Mutating a minibinder against an HTH iclR-type domain-containing protein

The target is an HTH iclR-type domain-containing protein from Chloroflexota, or possibly one domain of it.

Target sequence: MYTHIYWQAWHALDAPGQQVLLTMPLAQGGTIAQISALSGLDEPTVDNALATLAHRSLVQVGGTLTDRRYTIHRLTETFLLTEALKWQT

Starting binder sequence: PSEFEILNAKASPHGAFLLAVSRKSGKMFVPLLKIDGRVNRFTGGTLSEKEWNAFMREMKRIVRRHAKELKREKDPVRANRRLIRYAYRVLNQ

Predicted starting complex, target first:
Amino acid sequence: MYTHIYWQAWHALDAPGQQVLLTMPLAQGGTIAQISALSGLDEPTVDNALATLAHRSLVQVGGTLTDRRYTIHRLTETFLLTEALKWQT
Amino acid sequence: PSEFEILNAKASPHGAFLLAVSRKSGKMFVPLLKIDGRVNRFTGGTLSEKEWNAFMREMKRIVRRHAKELKREKDPVRANRRLIRYAYRVLNQ
Repeated sequence: MYTHIYWQAWHALDAPGQQVLLTMPLAQGGTIAQISALSGLDEPTVDNALATLAHRSLVQVGGTLTDRRYTIHRLTETFLLTEALKWQT
Repeated sequence: PSEFEILNAKASPHGAFLLAVSRKSGKMFVPLLKIDGRVNRFTGGTLSEKEWNAFMREMKRIVRRHAKELKREKDPVRANRRLIRYAYRVLNQ
């Protein structure tokens, strides 16, 4: 049931959004700079991707206005590691 | 003293999902390491082909060195978690 909803959300993302989301299991609590370094995308691209992901409730925004940090829910991480990662082989 | 260091890792049924860095170039990259020693690239940004090839050779070496122990573990998540431990030991020394 829940994986169907995640697959719909996944396919609605553009490539930068998918790439950022897929690196999040390794970047929990990361800043834009840390996620940029991990994903290989520049900071403006990551900032835009994270805004889209947050708007769609696929990432959570925390920290402060000047030190924003991004996390993903445990179910999202499980989907990424067991479902989405499978097709990236 | 490996050229590479592992900064983070997550076990998946489909492989060992790694965050790694080249100590020489400082470049970070995200490989998916398979139980047979193959490596899928998720990101590598500016990691050179020479650096990728060196990393892949190291991963094959680790898998071959610990093949018996990895083969005994029938659960793929546990096997990949074990592979992560071996990679940490060898690379982060």

All structures here are computed, and every effect on binding is a judgment drawn from a modelled interface, not a measurement.

1. What does the binder mutation F42L do to the starting design, our first reference? F42, on strand 4, rests against target L22, L85 and Q88. Result: a predicted gain, and this variant becomes the reference. Leucine keeps only Q88, but binder F17 now reaches target P25 and L81, and binder L19 reaches target L26. The smaller side chain may let the neighboring strands settle closer.

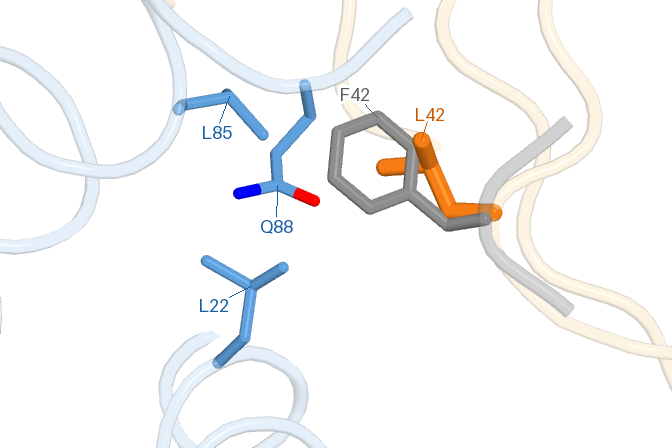
F42L with target L22, L85 and Q88; close-ups show the old side chain gray, the new one orange and target residues blue. Each close-up shows one of several predicted models, with close polar atoms joined by dashes; the description keeps to bonds found in a majority of the models.

2. How does M28L fare on strand 3, where methionine touches target A37? Result: predicted binding is reduced, and the reference stands. Leucine still meets A37, but binder L19 loses target L26. A branched side chain may fit this spot less easily than flexible methionine.

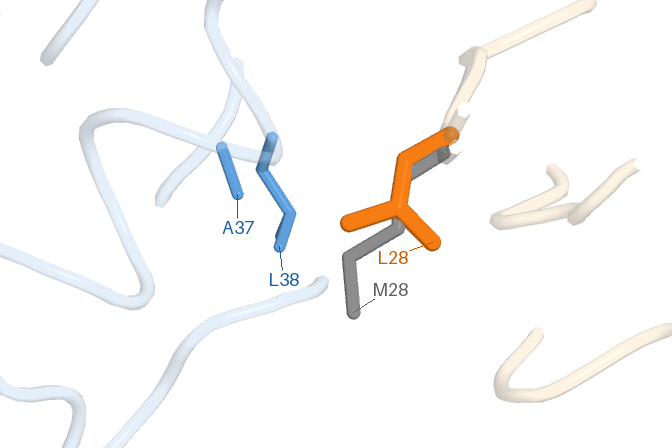
M28L beside target A37 and L38.

3. What if that same methionine against target A37 becomes proline, M28P? Result: a large predicted loss. The A37 contact survives, so the contacts do not explain it. Proline, with its constrained backbone and missing amide hydrogen, may distort the strand.

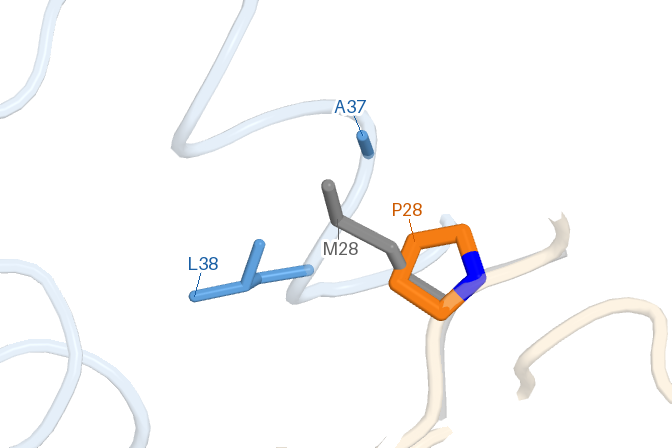
M28P beside target A37 and L38.

4. Binder N8, on strand 1, lies against target L26 and hydrogen-bonds to its backbone. What follows from N8H? Result: predicted binding is much weaker, and the binder cannot be placed reliably. The bulkier ring probably cannot reproduce asparagine's hydrogen-bond geometry.

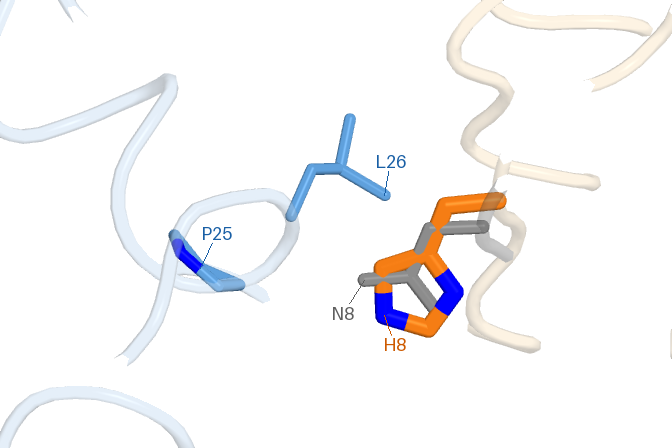
N8H with target P25 and L26.

5. What about the pair H14Y/L42I? Binder H14, in a loop, hydrogen-bonds to the backbone of target T82 and touches T82 and K86, while binder L42 touches target Q88. Result: predicted binding is improved, and both mutations enter the reference. Tyrosine retains the histidine's contacts, and isoleucine adds target L22 to Q88. A broader ring or a better-fitting branch could be responsible, but neither mutation is tested alone.

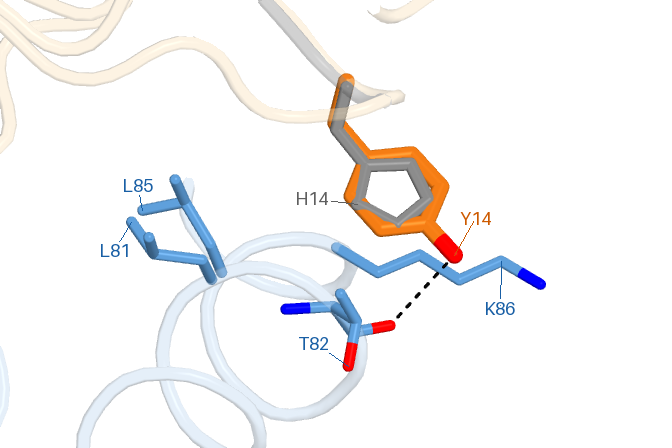
H14Y with target L81, T82, L85 and K86.

6. Binder S12, on strand 1, hydrogen-bonds to the backbone of target L81. How is S12Y received? Result: it is strongly disfavored by the calculation, which finds no dependable bound arrangement. A position so near the target's main chain likely leaves little room for a ring.

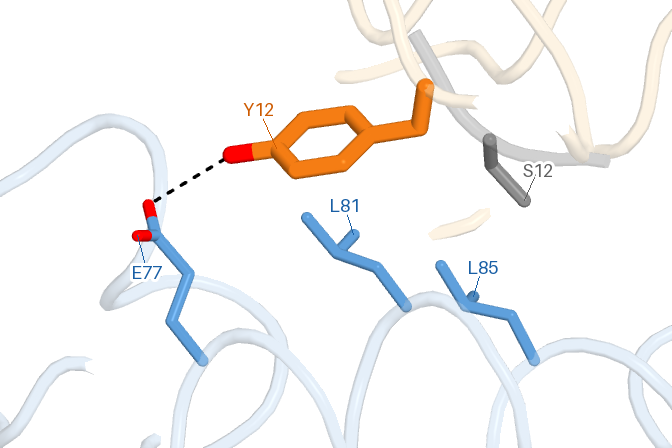
S12Y with target E77, L81 and L85.

7. What comes of A11Y/L32N? Binder A11, on strand 1, only grazes target L81, while binder L32, on strand 3, leans on target L85. Result: a large predicted loss, with the binder's position left uncertain. Setting a polar amide against a leucine is a plausible cause, though the added tyrosine may contribute too.

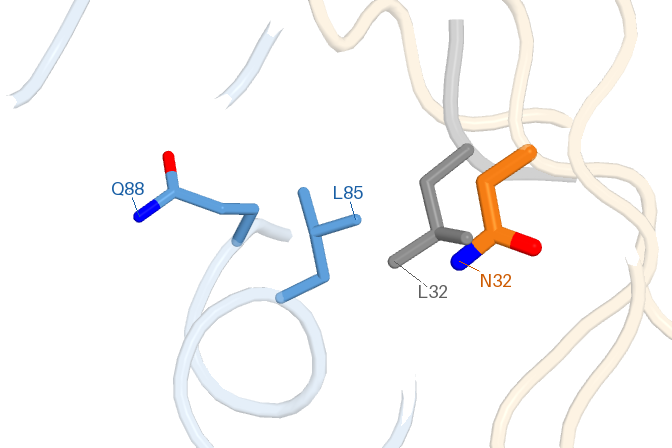
L32N with target L85 and Q88.

8. Binder L19, on strand 2, sits against target L26 and L38. What does L19Q change? Result: predicted binding is weaker, so leucine stays. Glutamine reaches both partners, which suggests that the cost is chemical: an amide gives up water without gaining hydrogen bonds from two leucine side chains.

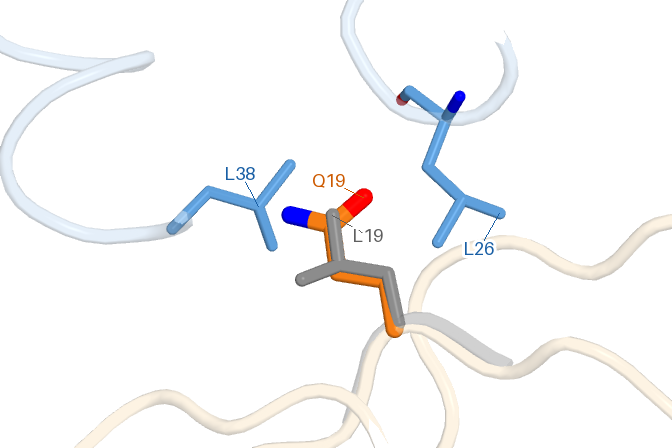
L19Q with target L26 and L38.

9. What happens with F17P, on strand 2, where phenylalanine contacts target P25, L26, L81 and L85? Result: the mutation is predicted to be highly deleterious, and no convincing complex emerges. Proline probably both leaves this hydrophobic patch uncovered and disturbs the strand.

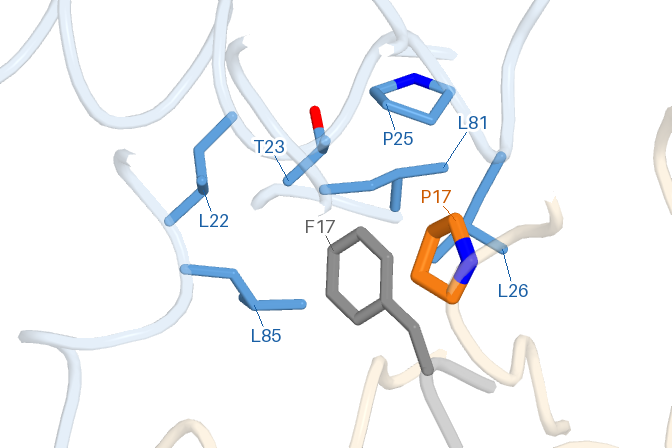
F17P, laid onto the earlier design's pose, with target L22, T23, P25, L26, L81 and L85.

10. Binder K10, on strand 1, runs along target P25 and L81 and forms a salt bridge with target E77. Where does K10Y lead? Result: predicted binding is sharply reduced, with no trustworthy placement. Tyrosine can offer nonpolar surface but no positive charge, so the missing salt bridge is a likely cause, perhaps along with crowding.

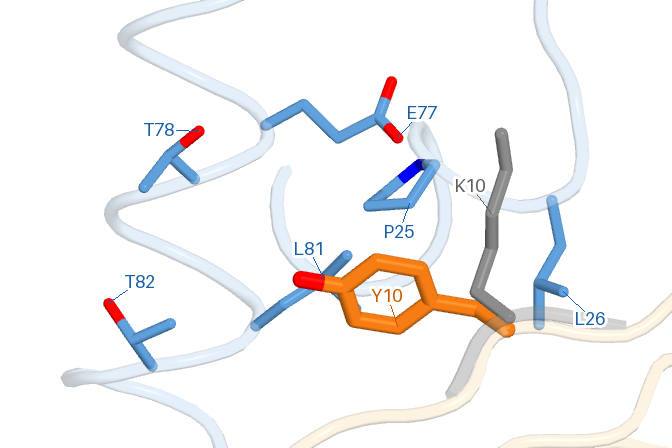
K10Y, laid onto the earlier design's pose, with target P25, L26, E77, T78, L81 and T82.

11. Back at the serine bonded to the backbone of target L81, what does S12L do? Result: a large predicted loss, and the binding geometry is unresolved. Leucine's side chain cannot form that bond. Together with S12Y, this suggests a need for a small hydrogen-bond donor.

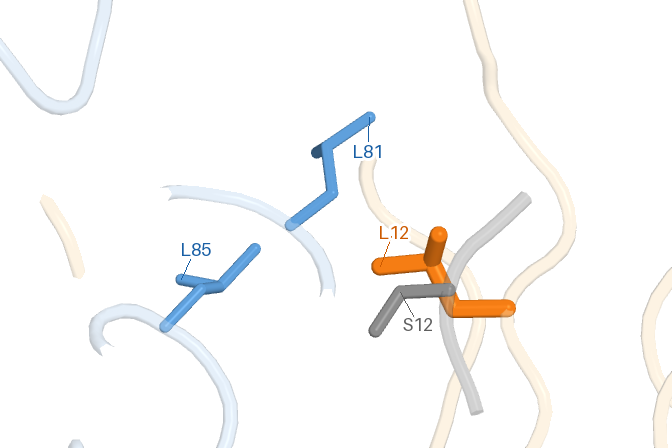
S12L with target L81 and L85.

12. Suppose the ring facing target P25, L26, L81 and L85 is enlarged: how does F17W fare? Result: the calculation strongly disfavors it. Tryptophan keeps those partners and adds target L22 and L80, but binder K10 loses target P25 and binder S12 loses its bond to target L81. The extra bulk seems to displace strand 1, so a residue can gain contacts at its neighbors' expense.

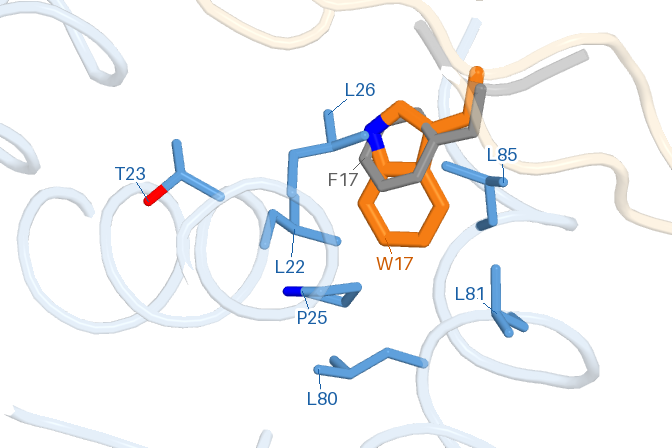
F17W with target L22, T23, P25, L26, L80, L81 and L85.

13. And if that phenylalanine, over the same hydrophobic patch, gives way to a flexible chain in F17M? Result: predicted binding is reduced. Methionine holds target P25, L26 and L85 but misses L81, presumably covering the patch less fully than a flat ring.

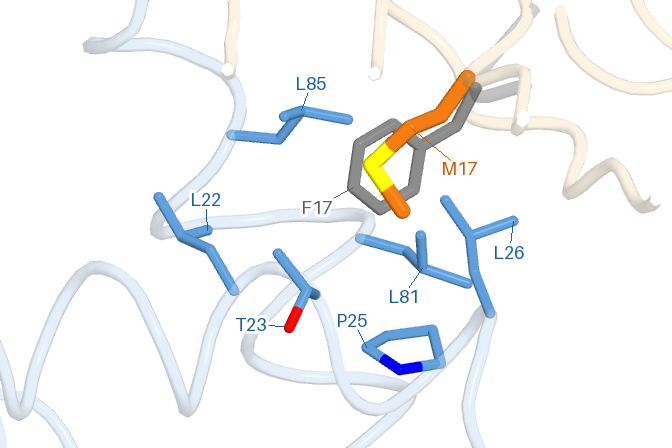
F17M with target L22, T23, P25, L26, L81 and L85.

14. Binder L18, on strand 2, has only glancing contact with target L26. What is the effect of L18F? Result: predicted binding is far weaker. Phenylalanine also just brushes L26, so the contacts offer no explanation. An effect on the binder's own fold is possible.

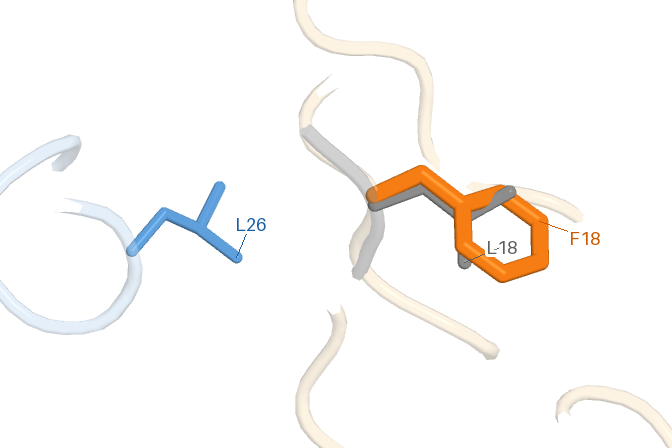
L18F with target L26.

15. What does F17L do in place of the ring that spans target P25, L26, L81 and L85? Result: a large predicted loss. Leucine retains only L26 and L85, although binder S12 now nestles against target L81. Being shorter than methionine and also missing P25, leucine probably leaves still more of the patch unfilled.

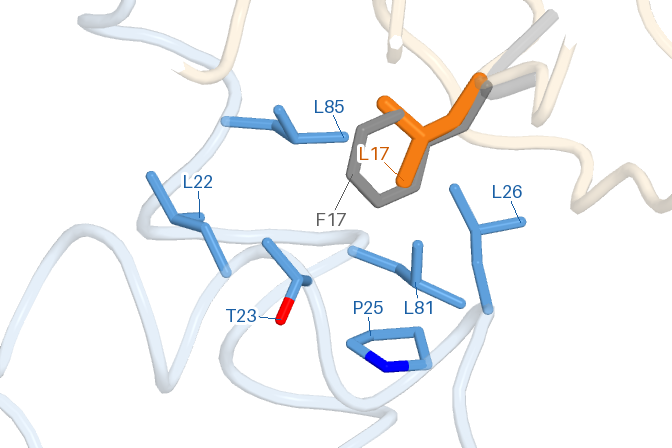
F17L with target L22, T23, P25, L26, L81 and L85.

16. How does L32E behave, putting a charge where leucine meets target L85? Result: it is predicted to be very deleterious, and the model settles on no reliable complex. Burying a carboxylate against a nonpolar side chain is likely costly, much as was suspected for asparagine here.

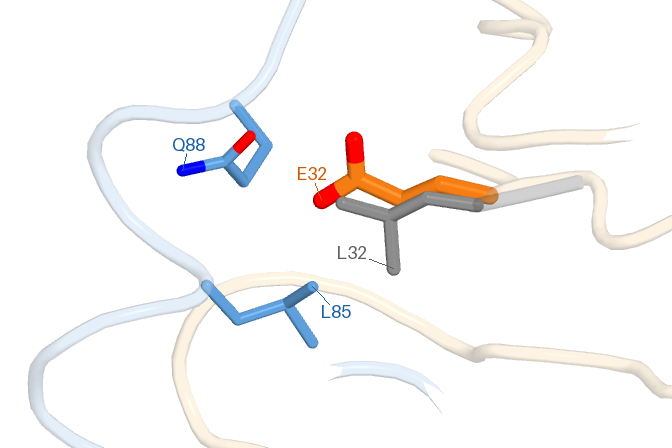
L32E, laid onto the earlier design's pose, with target L85 and Q88.

17. Binder Y14 touches target T82 and K86 and hydrogen-bonds to the T82 backbone. What about Y14L? Result: predicted binding is greatly reduced. Leucine touches target L85 and K86 but gives up T82 and the bond. Binder L32 also loses target L85, while binder S12 gains packing against target L81. Since histidine and tyrosine both make the bond, a ring bearing a donor appears to suit this loop.

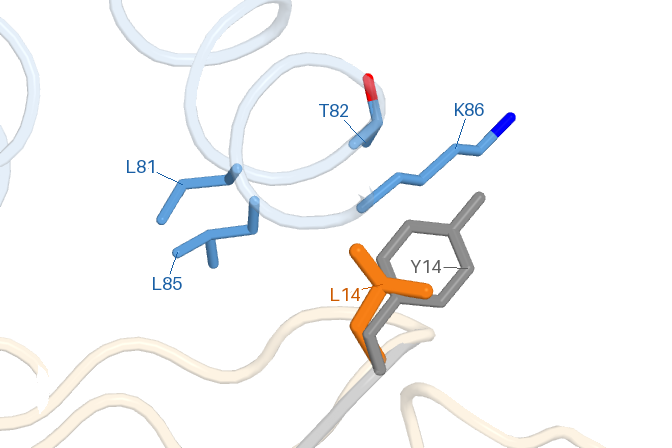
Y14L with target L81, T82, L85 and K86.

18. What happens when F17Y adds a hydroxyl to the ring lying on target P25, L26, L81 and L85? Result: the variant is favored by the calculation and becomes the reference. Tyrosine gives up P25, keeps the leucine contacts and hydrogen-bonds to the backbone of target L22. It likely gains a polar anchor without tryptophan's bulk.

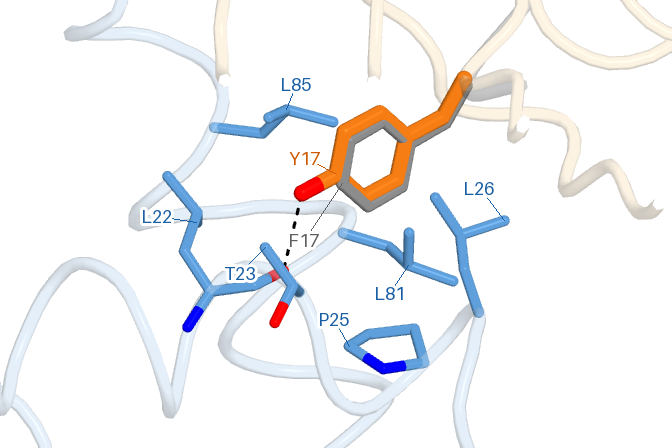
F17Y with target L22, T23, P25, L26, L81 and L85.

19. How does L32M fare, exchanging the leucine against target L85 for another nonpolar residue? Result: a large predicted loss, so the reference is kept. Methionine still touches L85, and binder K34 gains target T89, but strand 4 changes its contacts. Binder N40 loses its bond to the backbone of target Q88, binder I42 trades target L22 for Q88, and the hydrogen bond from binder T43 moves from the backbone of target L38 to that of S39. Leucine's shape, as well as its hydrophobicity, seems to matter.

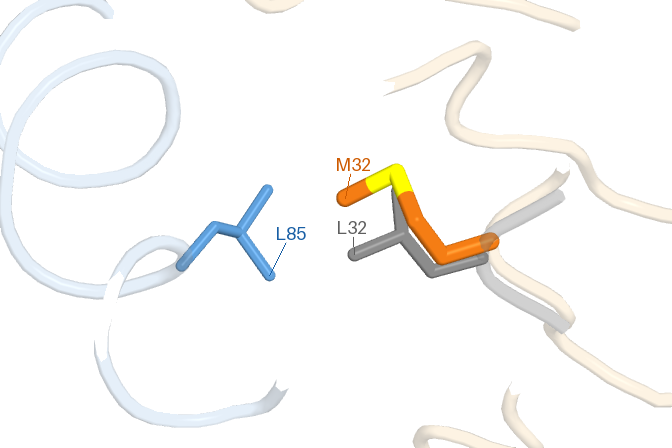
L32M with target L85.

The best design overall is variant 18, which differs from the start by H14Y/F17Y/F42I. Its predicted binding is much stronger than the starting design's, and its interface is modelled with confidence.

Final binder sequence: PSEFEILNAKASPYGAYLLAVSRKSGKMFVPLLKIDGRVNRITGGTLSEKEWNAFMREMKRIVRRHAKELKREKDPVRANRRLIRYAYRVLNQ

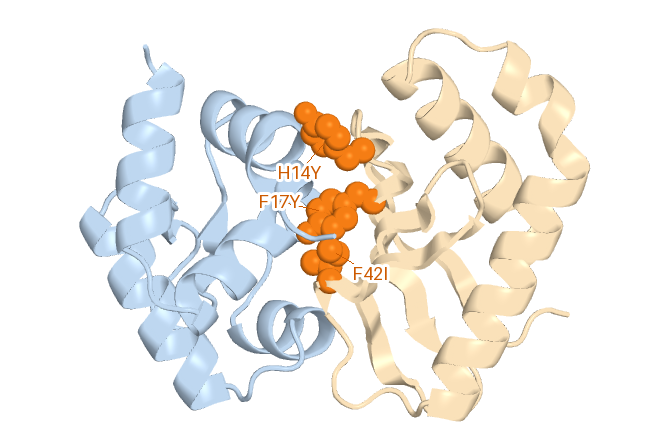
The whole final complex, with the target pale blue, the binder pale orange and the side chains that differ from the start as orange spheres.

What, then, does this target want from a binder? The predictions favor a closely fitted, largely nonpolar face over target L22, L26, L38, L81 and L85. At binder position 17 they prefer tyrosine, then phenylalanine. Around it they favor leucine at 19 and 32, methionine at 28, and an aliphatic residue such as isoleucine at 42. Binder V30, never varied, adds packing against target L26 and L38.

The predictions also favor hydrogen bonds to the target's backbone: from binder N8 to target L26, from the small binder S12 to target L81, from binder Y14 to target T82, and from binder Y17 to target L22. Binder N40 and T43, both untested, add bonds to target Q88 and L38 respectively, and binder K10 supplies a positive charge for target E77. The calculations argue against proline in the strands, polar or charged residues at binder 19 and 32, bulkier residues at 8, 10, 12 and 18, and an oversized or missing ring at 17.